# Mutations at the Interface of a Minibinder for a Helicobacter Putative Metalloprotease

The binder covers a face of the target built from helices and one exposed strand, with loops at its edges. The face is strongly basic: arginines and lysines surround a smaller patch of aromatic and aliphatic side chains. The target is a putative metalloprotease from Helicobacter, and the sequence shown may be one domain of it. The binder is a minibinder of 65 residues.

Every structure and every verdict below is a structure prediction model's reading of the interface; none is a laboratory measurement.

Target sequence: MKSVKVVQKSLVFEGLGIIVSQKPSKYMRINVRPSRGSSQPIIKLTCPPNATDEAIMEFLHTHRAWISRVCDRFMQTRENTWEVLQSHSDEVLLFGQWVSALSLKELRSRLHEYALQRANIFAGSMGVCFSKLAVRTSRTRFGSCTHDRLSLSILLAFVPKEEIDYVIIHELAHIVHKNHSAQFWGLVGVHCPQWKSLRQSLKSRYGLLIALLDKLEQASPTQAPQASPQSRNADIGSQLLFEF

Starting design: MITLEEFEKQPNAILFSKKGKTIKAFGFDADPDDPNSLLDVFLDNGEYHEDMTIDEIEELIDKLK

Co-folded model of the target and the binder:
């Protein structure tokens, strides 16, 4: 497909700033995400190029309660995250426990050592083999699997071991099942029966995890850089924390 | 079983709408420009789907009545 220039404009809807992105699309979607530089969330409406202003306003009115509710949650989560960080200003999470601050290098080492041990155990019980496990600074995924190579985000150093184990089992299952089929989830369920609750708990921590990583990167600027400037600019999909 | 209330506390709230049907999707790294973003999806009929790509969600929307 040809590259088509996205037309962007802004509007104010009931006191909320909305970025409207008109591009080739058969549907409308609205995305609400945190802003790193503002207490106000970023609200982006994607719609077809021929969408009229009337259709856009009708969509916003139809979904105004949802928009307001989600915006309120983001603001509350941001406030809660700030309070947690203030309460633990000299600490960091390691495997779900607040401990005296550790460097990113030490956190990476601790996570890699734990995860490699667990991945070997789970690979054995799952009947699969992996060739490598790496820990990377990723804000967009907790883990990935390419062929038989595993990659975990350093964010996992912050979470309880049970949640790390879930991610390891999830990525090992991708060696056998490339897609998230019933067979994939069946395999995950055999080896991690509580995967639904662990996955939910892991996702609810995301904003705190990102805030901790940002704090540590400011204290340790020699951390290996993110993959590209695009990842920093595209990190608009990063999320806020939930209740803990 | 996850409730709708618990689901909506997720990061990166996205609402998809087509022909009067809606799908609510959430993910901690939902980047609308990354085709590999994985989202959880909660349908109006109470169905819950996990780790769907945007393309898979679009296919799901096309199948809704």
């Amino acid at each position: 497909m040809k590259s088509v220039k996205v037309v962007q404009k802004s509007l104010v809807f009931e006191g909320l700033g909305i970025i409207v992105s008109q591009k080739p699309s058969k549907y409308m979607r609205i995305n609400v995400r945190p802003s790193r530089g503002s207490s106000q969330p970023i609200i982006k409406l994607t719609c077809p190029p021929n969408a009229t202003d009337e259709a856009i306003m009708e969509f916003l009115h139809t979904h105004r309660a949802w928009i307001s509710r989600v915006c309120d949650r983001f603001m509350q989560t941001r406030e809660n995250t700030w309070e947690v960080l203030q309460s633990h200003s000299d600490e960091v999470l390691l495997f779900g426990q607040w401990v005296s601050a550790l460097s990113l290098k030490e956190l990476r080492s601790r996570l890699h050592e734990y995860a490699l041990q667990r991945a070997n155990i789970f690979a054995g019980s799952m009947g699969v083999c992996f060739s490598k496990l790496a820990v990377r600074t990723s804000r967009t995924r907790f883990g990935s699997c390419t062929h038989d190579r595993l990659s975990l985000s350093i964010l996992l150093a912050f979470v309880p071991k049970e949640e790390i184990d879930y991610v390891i089992i999830h990525e090992l299952a991708h060696i056998v099942h490339k897609n998230h089929s019933a067979q994939f989830w069946g395999l995950v369920g055999v080896h991690c029966p509580q995967w639904k609750s662990l996955r939910q708990s892991l996702k609810s921590r995301y904003g705190l995890l990102i805030a901790l990583l940002d704090k540590l990167e400011q204290a340790s600027p020699t951390q290996a850089p993110q993959a590209s400037p695009q990842s920093r600019n595209a990190d608009i999909g990063s999320q806020l924390l939930f209740e803990f | 079983m996850i409730t709708l209330e618990e689901f909506e506390k997720q990061p990166n709230a996205i609402l998809f709408s087509k022909k009067g049907k809606t799908i609510k999707a959430f993910g901690f790294d939902a980047d609308p420009d990354d085709p590999n973003s994985l989202l959880d999806v909660f349908l109006d009929n109470g169905e819950y789907h996990e780790d769907m790509t945007i393309d898979e969600i679009e296919e799901l929307i096309d199948k809704l009545k």

In the starting design, the binder's first strand (A13 to S17) pairs with the target strand holding I30 and V32. A13 and L15 face target residues F59, H63, W66 and V70. Acidic binder residues sit near basic target ones: E8 by R69, D40 by R199 and K203, and D33 by K23. Each design below carries its mutations on the incumbent, the best design so far.

## 1. K9→Q and L15→P

K9→Q with L15→P is predicted to be unfavorable for binding, and the incumbent stays. In the incumbent, K9, on the first helix, makes only slight contact with target R73. L15, in the first strand, pairs through its backbone with target I30 and packs against I30, F59, H63 and W66. The model does not place the variant confidently, so its new contacts cannot be read. Proline lacks a backbone N–H and suits strands poorly, which may be the cause, though K9→Q is not tested separately.

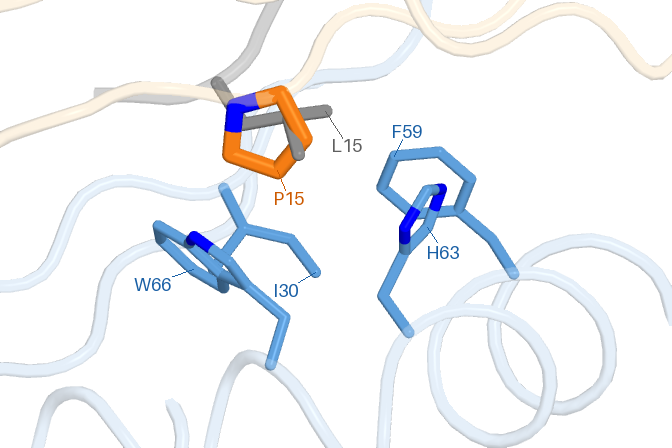
Close-up of L15→P with target residues I30, F59, H63 and W66; the old side chain is gray, the new one orange and the target's residues blue. Only one of the repeated predictions is pictured each time, with dashes for its possible hydrogen bonds; a bond that most other predictions lack is treated as absent in the text.

## 2. I14→V and A30→F

I14→V and A30→F vs. the incumbent (predicted binding): large advantage to the variant, which is carried forward. I14, in the first strand, packs on target N31; V14 packs on both R29 and N31. A30, in a loop, only grazes target G237, whereas F30 packs on N31. Elsewhere E8 now packs on target R73, K9 on S204 and P11 on P34, while E50 loses W195. Phenylalanine offers far more nonpolar surface than alanine, which may contribute, but the two mutations are not separated.

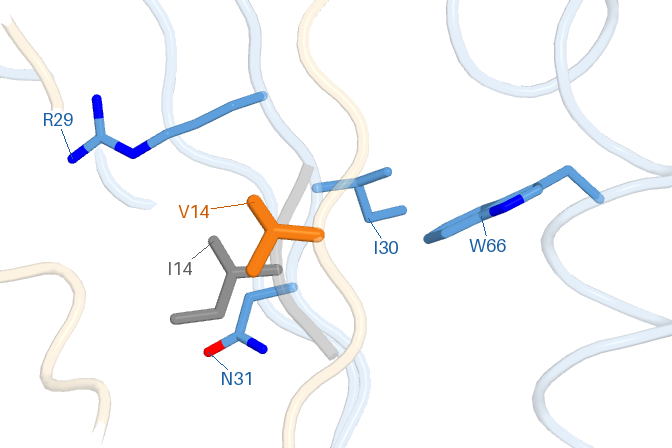
Close-up of I14→V with target residues R29, I30, N31 and W66.

## 3. P32→F and I61→L

Our model suggests that P32→F together with I61→L strongly hinders recognition of the target; the incumbent is retained. P32, in a loop, makes backbone hydrogen bonds to target K23 and R29 and packs on K44. F32 keeps K44 and adds N31, but both hydrogen bonds disappear. On the second helix, residue 61 packs on target Y27 before and after. E58 gains a salt bridge with R29, while K9 loses S204 and N12 its hydrogen bond to N31. The lost backbone bonds at position 32 are a plausible reason, since the added aromatic surface does not replace them.

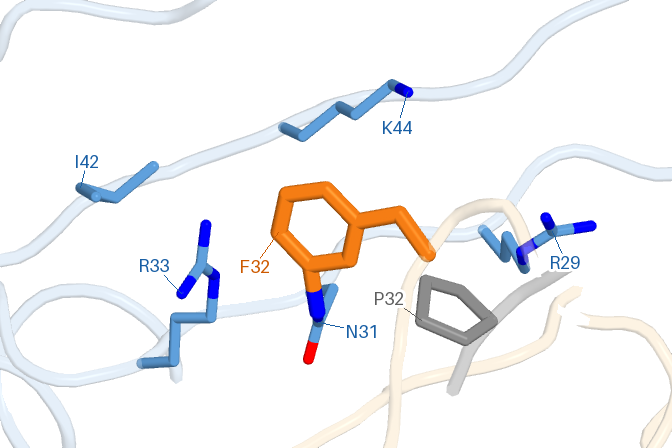
Close-up of P32→F with target residues R29, N31, R33, I42 and K44.

## 4. A13→Y and S37→P

Here A13→Y is examined with S37→P. Binding to the target is predicted to be greatly diminished by the pair, so the incumbent stands. A13, in the first strand, forms backbone hydrogen bonds with target N31 and V32 and packs on W66, V70 and F74. Y13 keeps V32, W66 and V70 but loses the N31 bond and F74. S37, in a loop, has only a faint contact with target I236, and P37 has none that lasts. E8, K9 and Q10 also lose packing on R73, S204 and K203. Tyrosine is much larger than alanine and may crowd this tightly packed spot.

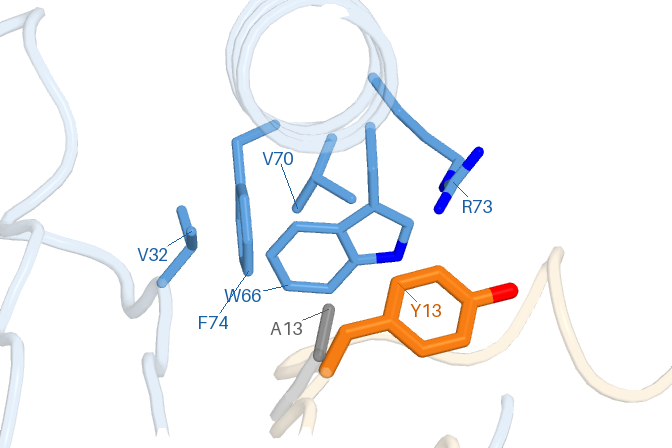
Close-up of A13→Y with target residues V32, W66, V70, R73 and F74.

## 5. E8→L and E58→L

E8→L and E58→L are together predicted to be unfavorable for binding, and neither is kept. E8, on the first helix, forms a salt bridge with target R73 and packs on it; L8 merely brushes R73 and F74. E58, on the second helix, packs on target K26 and Y27, of which L58 retains only Y27. The hydrogen bonds from N12 and A13 to N31, and from S17 to H63, are also lost. Leucine carries no charge to pair with a basic surface, a likely part of the penalty.

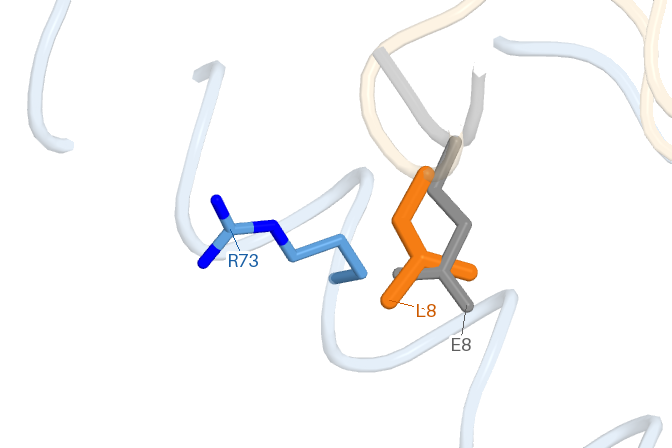
Close-up of E8→L with target residue R73.

## 6. A13→I and L15→I

A13→I and L15→I vs. the incumbent (predicted binding): large advantage to the incumbent, which remains. I13 keeps its backbone pairing with target V32 and its packing on V70 and F74, but loses the N31 bond and W66. I15 keeps its backbone pairing with I30 and its packing on H63 and W66; it adds packing on I30 and gives up F59. Packing by E8, K9 and Q10 on R73, S204 and K203 disappears too. Both replacements are nonpolar, so the fault may lie in size and shape rather than polarity, but which position costs more is unresolved.

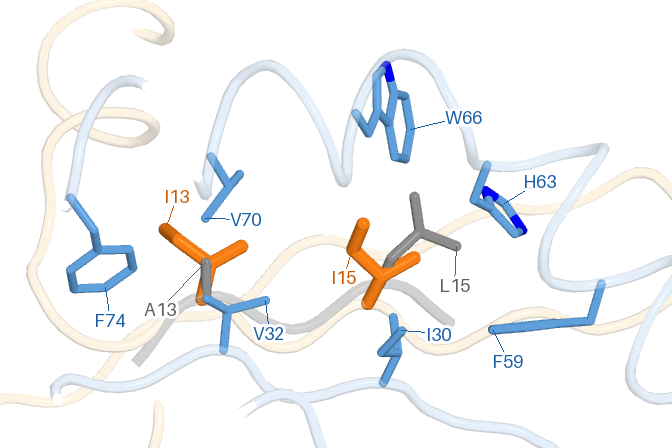
Close-up of A13→I and L15→I with target residues I30, V32, F59, H63, W66, V70 and F74.

## 7. E8→D and N12→D

Our model suggests that E8→D combined with N12→D strongly hinders recognition of the target, leaving the incumbent in place. D8 has no steady target contact, where E8 had its salt bridge with R73. In the first strand, N12 gives up a hydrogen bond to target N31 and D12 forms a salt bridge with R33. The binder's pose shifts: Y48 now reaches R199, while K9, Q10 and P11 lose S204, K203 and P34. Aspartate has glutamate's charge on a shorter side chain, so lost reach at position 8 is a reasonable inference.

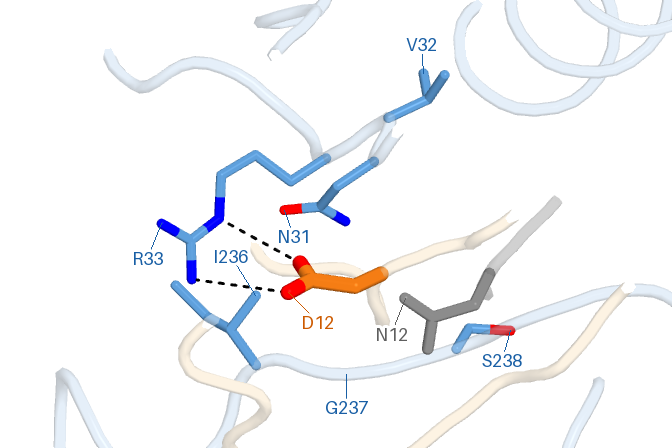
Close-up of N12→D with target residues N31, V32, R33, I236, G237 and S238.

## 8. P32→Q and D40→Q

Here P32→Q and D40→Q are examined. Binding to the target is predicted to be greatly diminished by them, and the incumbent continues. Q32 still packs on target K44 and gains a hydrogen bond to T46, but the backbone bonds to K23 and R29 are gone, as they are with F32. D40, in the third strand, has salt bridges with target R199 and K203 and a hydrogen bond to Q200; Q40 hardly meets R199 and K203. D33 also loses its salt bridge with K44. Glutamine is neutral and cannot replace the ionic pairing at position 40, though the shares of the two mutations are unknown.

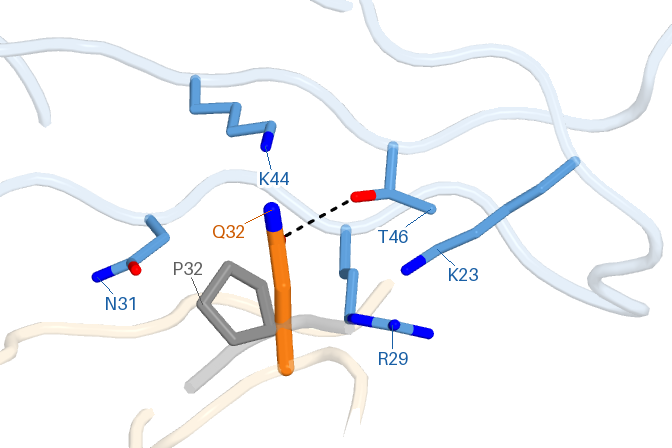
Close-up of P32→Q with target residues K23, R29, N31, K44 and T46.

## 9. T22→P and D29→Y

T22→P with D29→Y is predicted to be favorable for binding, by a plain margin, and becomes the incumbent. T22, in the second strand, just touches target H63, while P22 packs on it. D29, in a loop, packs on target D235 and I236; Y29 packs on T140 instead. E58 gains hydrogen bonds to the backbone of K26 and Y27, D62 packs on K26, and K18 loses a hydrogen bond to Y27. Removing an acidic side chain from beside target D235 may help, but the gain cannot be assigned to either mutation.

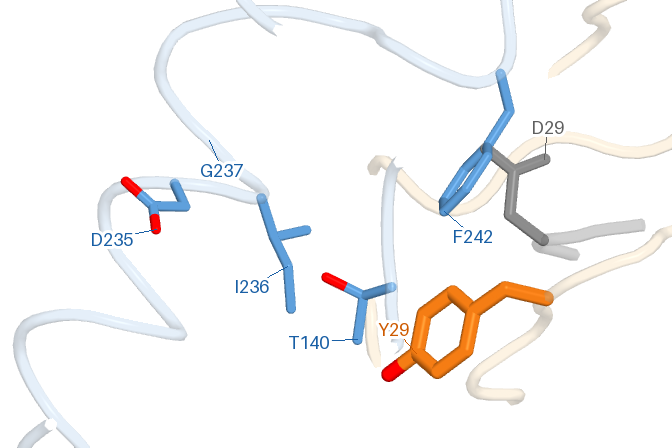
Close-up of D29→Y with target residues T140, D235, I236, G237 and F242.

## 10. F16→Q and N36→T

F16→Q and N36→T vs. the incumbent (predicted binding): large advantage to the incumbent, which is kept. F16, in the first strand, packs on target R29, whereas Q16 packs on F59. N36, in a loop, has no steady contact, and T36 makes a backbone hydrogen bond to target R141. The pose shifts, and E8 loses both its salt bridge with R73 and its packing there, though K9 and Q10 gain backbone bonds to R73. Glutamine lacks phenylalanine's aromatic surface, which may matter beside R29.

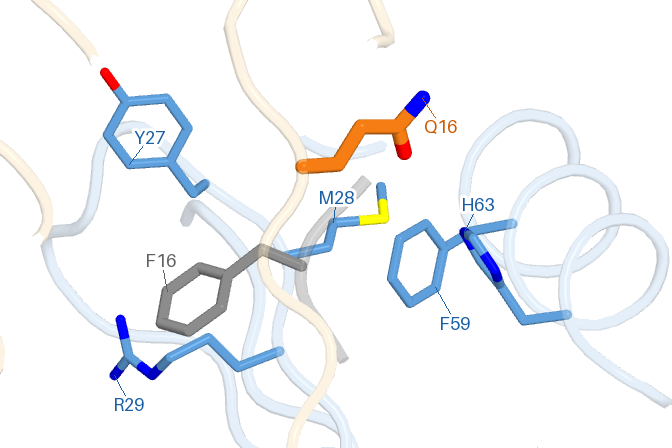
Close-up of F16→Q with target residues Y27, M28, R29, F59 and H63.

## 11. P11→F and K18→I

Our model suggests that P11→F plus K18→I strongly hinders recognition of the target, so the incumbent holds. P11, in a loop, packs on target P34 and Y206; F11 has only light contact with F74 and K203. K18, in the first strand, packs on target Y27, and I18 loses that contact. D34 gains a salt bridge with R141, but E8, K9 and Q10 lose packing on R73, S204 and K203. The bulkier phenylalanine may not fit proline's place, although K18→I could also contribute.

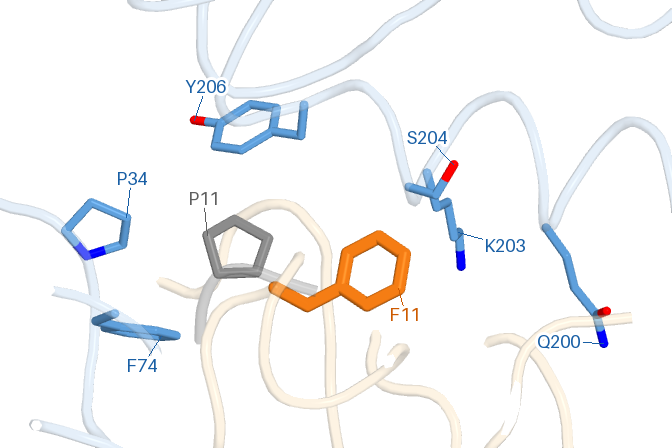
Close-up of P11→F with target residues P34, F74, Q200, K203, S204 and Y206.

## 12. G20→S and D62→I

Here G20→S is examined alongside D62→I. Binding to the target is predicted to be greatly diminished by the pair, and the incumbent is unchanged. G20, in a loop, has slight contact with target T62 and H63. D62, on the second helix, packs on target K26, forms a salt bridge with it and hydrogen-bonds to Y27. The variant is not placed with confidence, so no new contacts can be described. Isoleucine cannot form a salt bridge with K26, a possible reason for the loss.

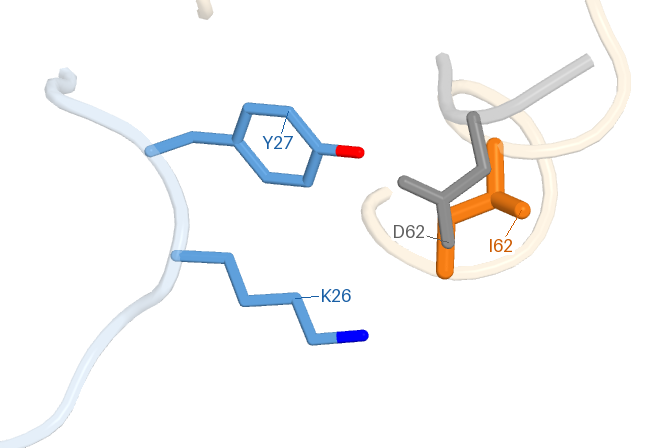
Close-up of D62→I with target residues K26 and Y27.

## 13. V14→I and K18→I

V14→I and K18→I are predicted to be highly unfavorable for binding, and the incumbent stays. At the mutated positions little changes: residue 14 still packs on target R29 and N31, and residue 18 on Y27. The pose shifts, however. L15 gains packing on I30, while E8, K9 and Q10 lose R73, S204 and K203. The contacts at the two sites do not explain the result.

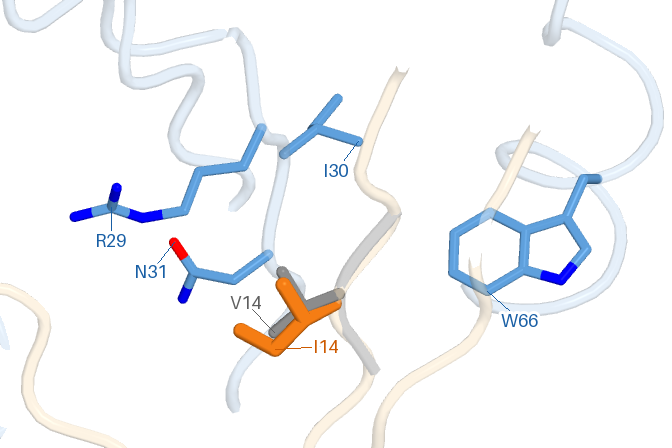
Close-up of V14→I with target residues R29, I30, N31 and W66.

## 14. F16→L and D34→G

F16→L and D34→G vs. the incumbent (predicted binding): large advantage to the incumbent, which is not replaced. F16 packs on target R29, while D34, in a loop, has no steady contact to lose. The model settles on no reliable placement for the variant. Leucine is nonpolar but not aromatic, so an aromatic ring may be what position 16 needs, a reading that also fits F16→Q.

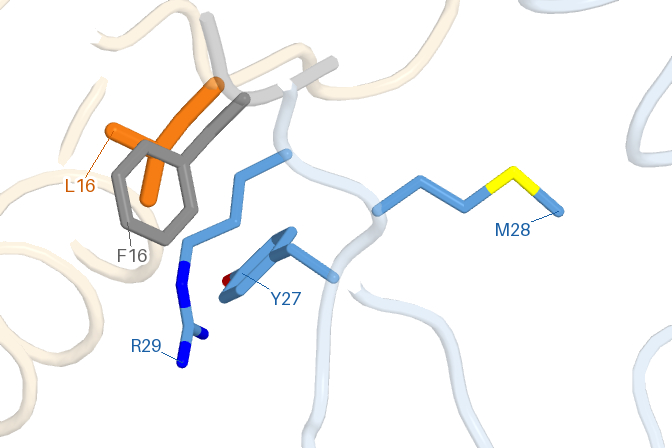
Close-up of F16→L with target residues Y27, M28 and R29.

## 15. E8→D and E50→D

Our model suggests that E8→D with E50→D strongly hinders recognition of the target; the incumbent persists. E8 now has salt bridges with target R69 and R73, plus a backbone hydrogen bond to R73 and packing on it. D8 only skims W66, R69 and R73. In the fourth strand, D50 preserves E50's salt bridge and packing with target R199. The pose shifts, and K9, Q10 and P11 lose S204, K203 and P34. With contacts at position 50 intact, the shorter side chain at position 8 is the likelier cause.

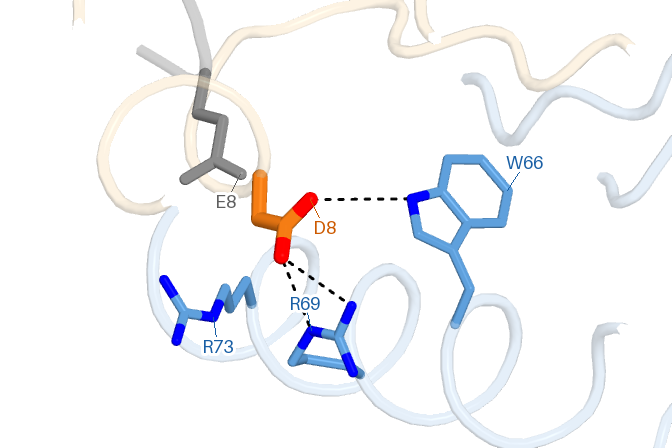
Close-up of E8→D, the old binder laid onto the new pose, with target residues W66, R69 and R73.

## 16. E8→K and N12→L

Here E8→K and N12→L are examined. Binding to the target is predicted to be greatly diminished by them, and the incumbent remains. K8 keeps only the backbone hydrogen bond to target R73, losing the salt bridges and packing. N12 lightly touches N31, V32, R33 and F74, while L12 packs on R33 and P34. Y29 gains Y206, but K9, Q10 and P11 lose S204, K203 and P34. Lysine puts positive charge beside R69 and R73, where repulsion is expected.

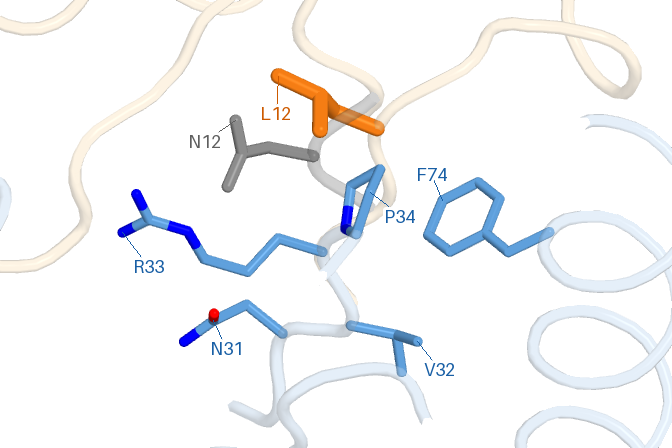
Close-up of N12→L with target residues N31, V32, R33, P34 and F74.

## 17. I2→Q and I54→R

I2→Q and I54→R are together predicted to be highly unfavorable for binding, and the incumbent is kept. I2, in a loop, barely reaches target Q200, and Q2 forms a hydrogen bond to it. I54, on the second helix, packs on target R29, but R54 brings like charge close to it. The pose shifts, E8 loses its backbone bond and packing at R73, and K9 loses S204. Repulsion between the arginines is a plausible reason, while the gain at position 2 does not rescue the design.

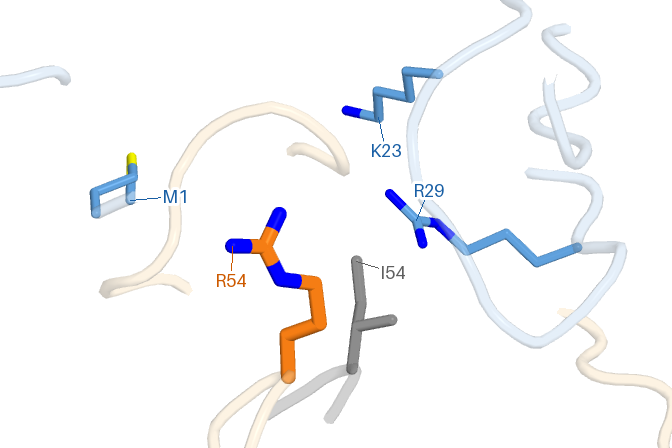
Close-up of I54→R with target residues M1, K23 and R29.

## The best design

The overall best is the design from section 9, combining I14→V, A30→F, T22→P and D29→Y. It is predicted to bind far better than the starting design, with a confidently modelled interface.

Final design: MITLEEFEKQPNAVLFSKKGKPIKAFGFYFDPDDPNSLLDVFLDNGEYHEDMTIDEIEELIDKLK

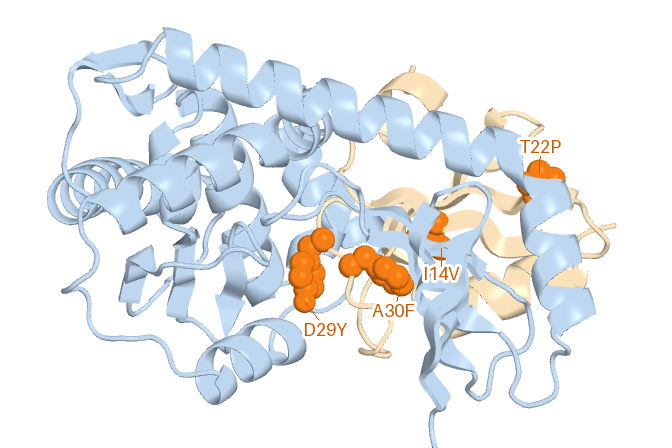
The whole final complex, target pale blue and binder pale orange, with the side chains that differ from the start as orange spheres.

## What this target wants from a binder

The predictions favor acidic side chains against the target's basic surface. Position 8 is the clearest case: glutamate reaches R69 and R73, and leucine, aspartate and lysine all fare worse, though always beside a second mutation. Aspartates at 40 and 62 also appear worth keeping, opposite K203 and K26, with less certainty because each is tested in only one pair.

The first strand needs side chains that fit. Alanine at 13 is favored over tyrosine and isoleucine, and leucine at 15 over proline and isoleucine, next to the pocket of F59, H63, W66, V70 and F74. An aromatic residue at 16, beside R29, is favored over glutamine or leucine.

Proline at 32 is best left alone: both replacements lose backbone hydrogen bonds to the target. At the edges, phenylalanine at 30, tyrosine at 29, proline at 22 and valine at 14 accompany the gains, but their separate contributions are unknown.

What to avoid is positive charge near R29, R69 or R73, a shortened acid at 8, and bulk at 13. A new contact is not enough in itself: several weaker designs gain a hydrogen bond or salt bridge while losing packing around R73, S204 and K203.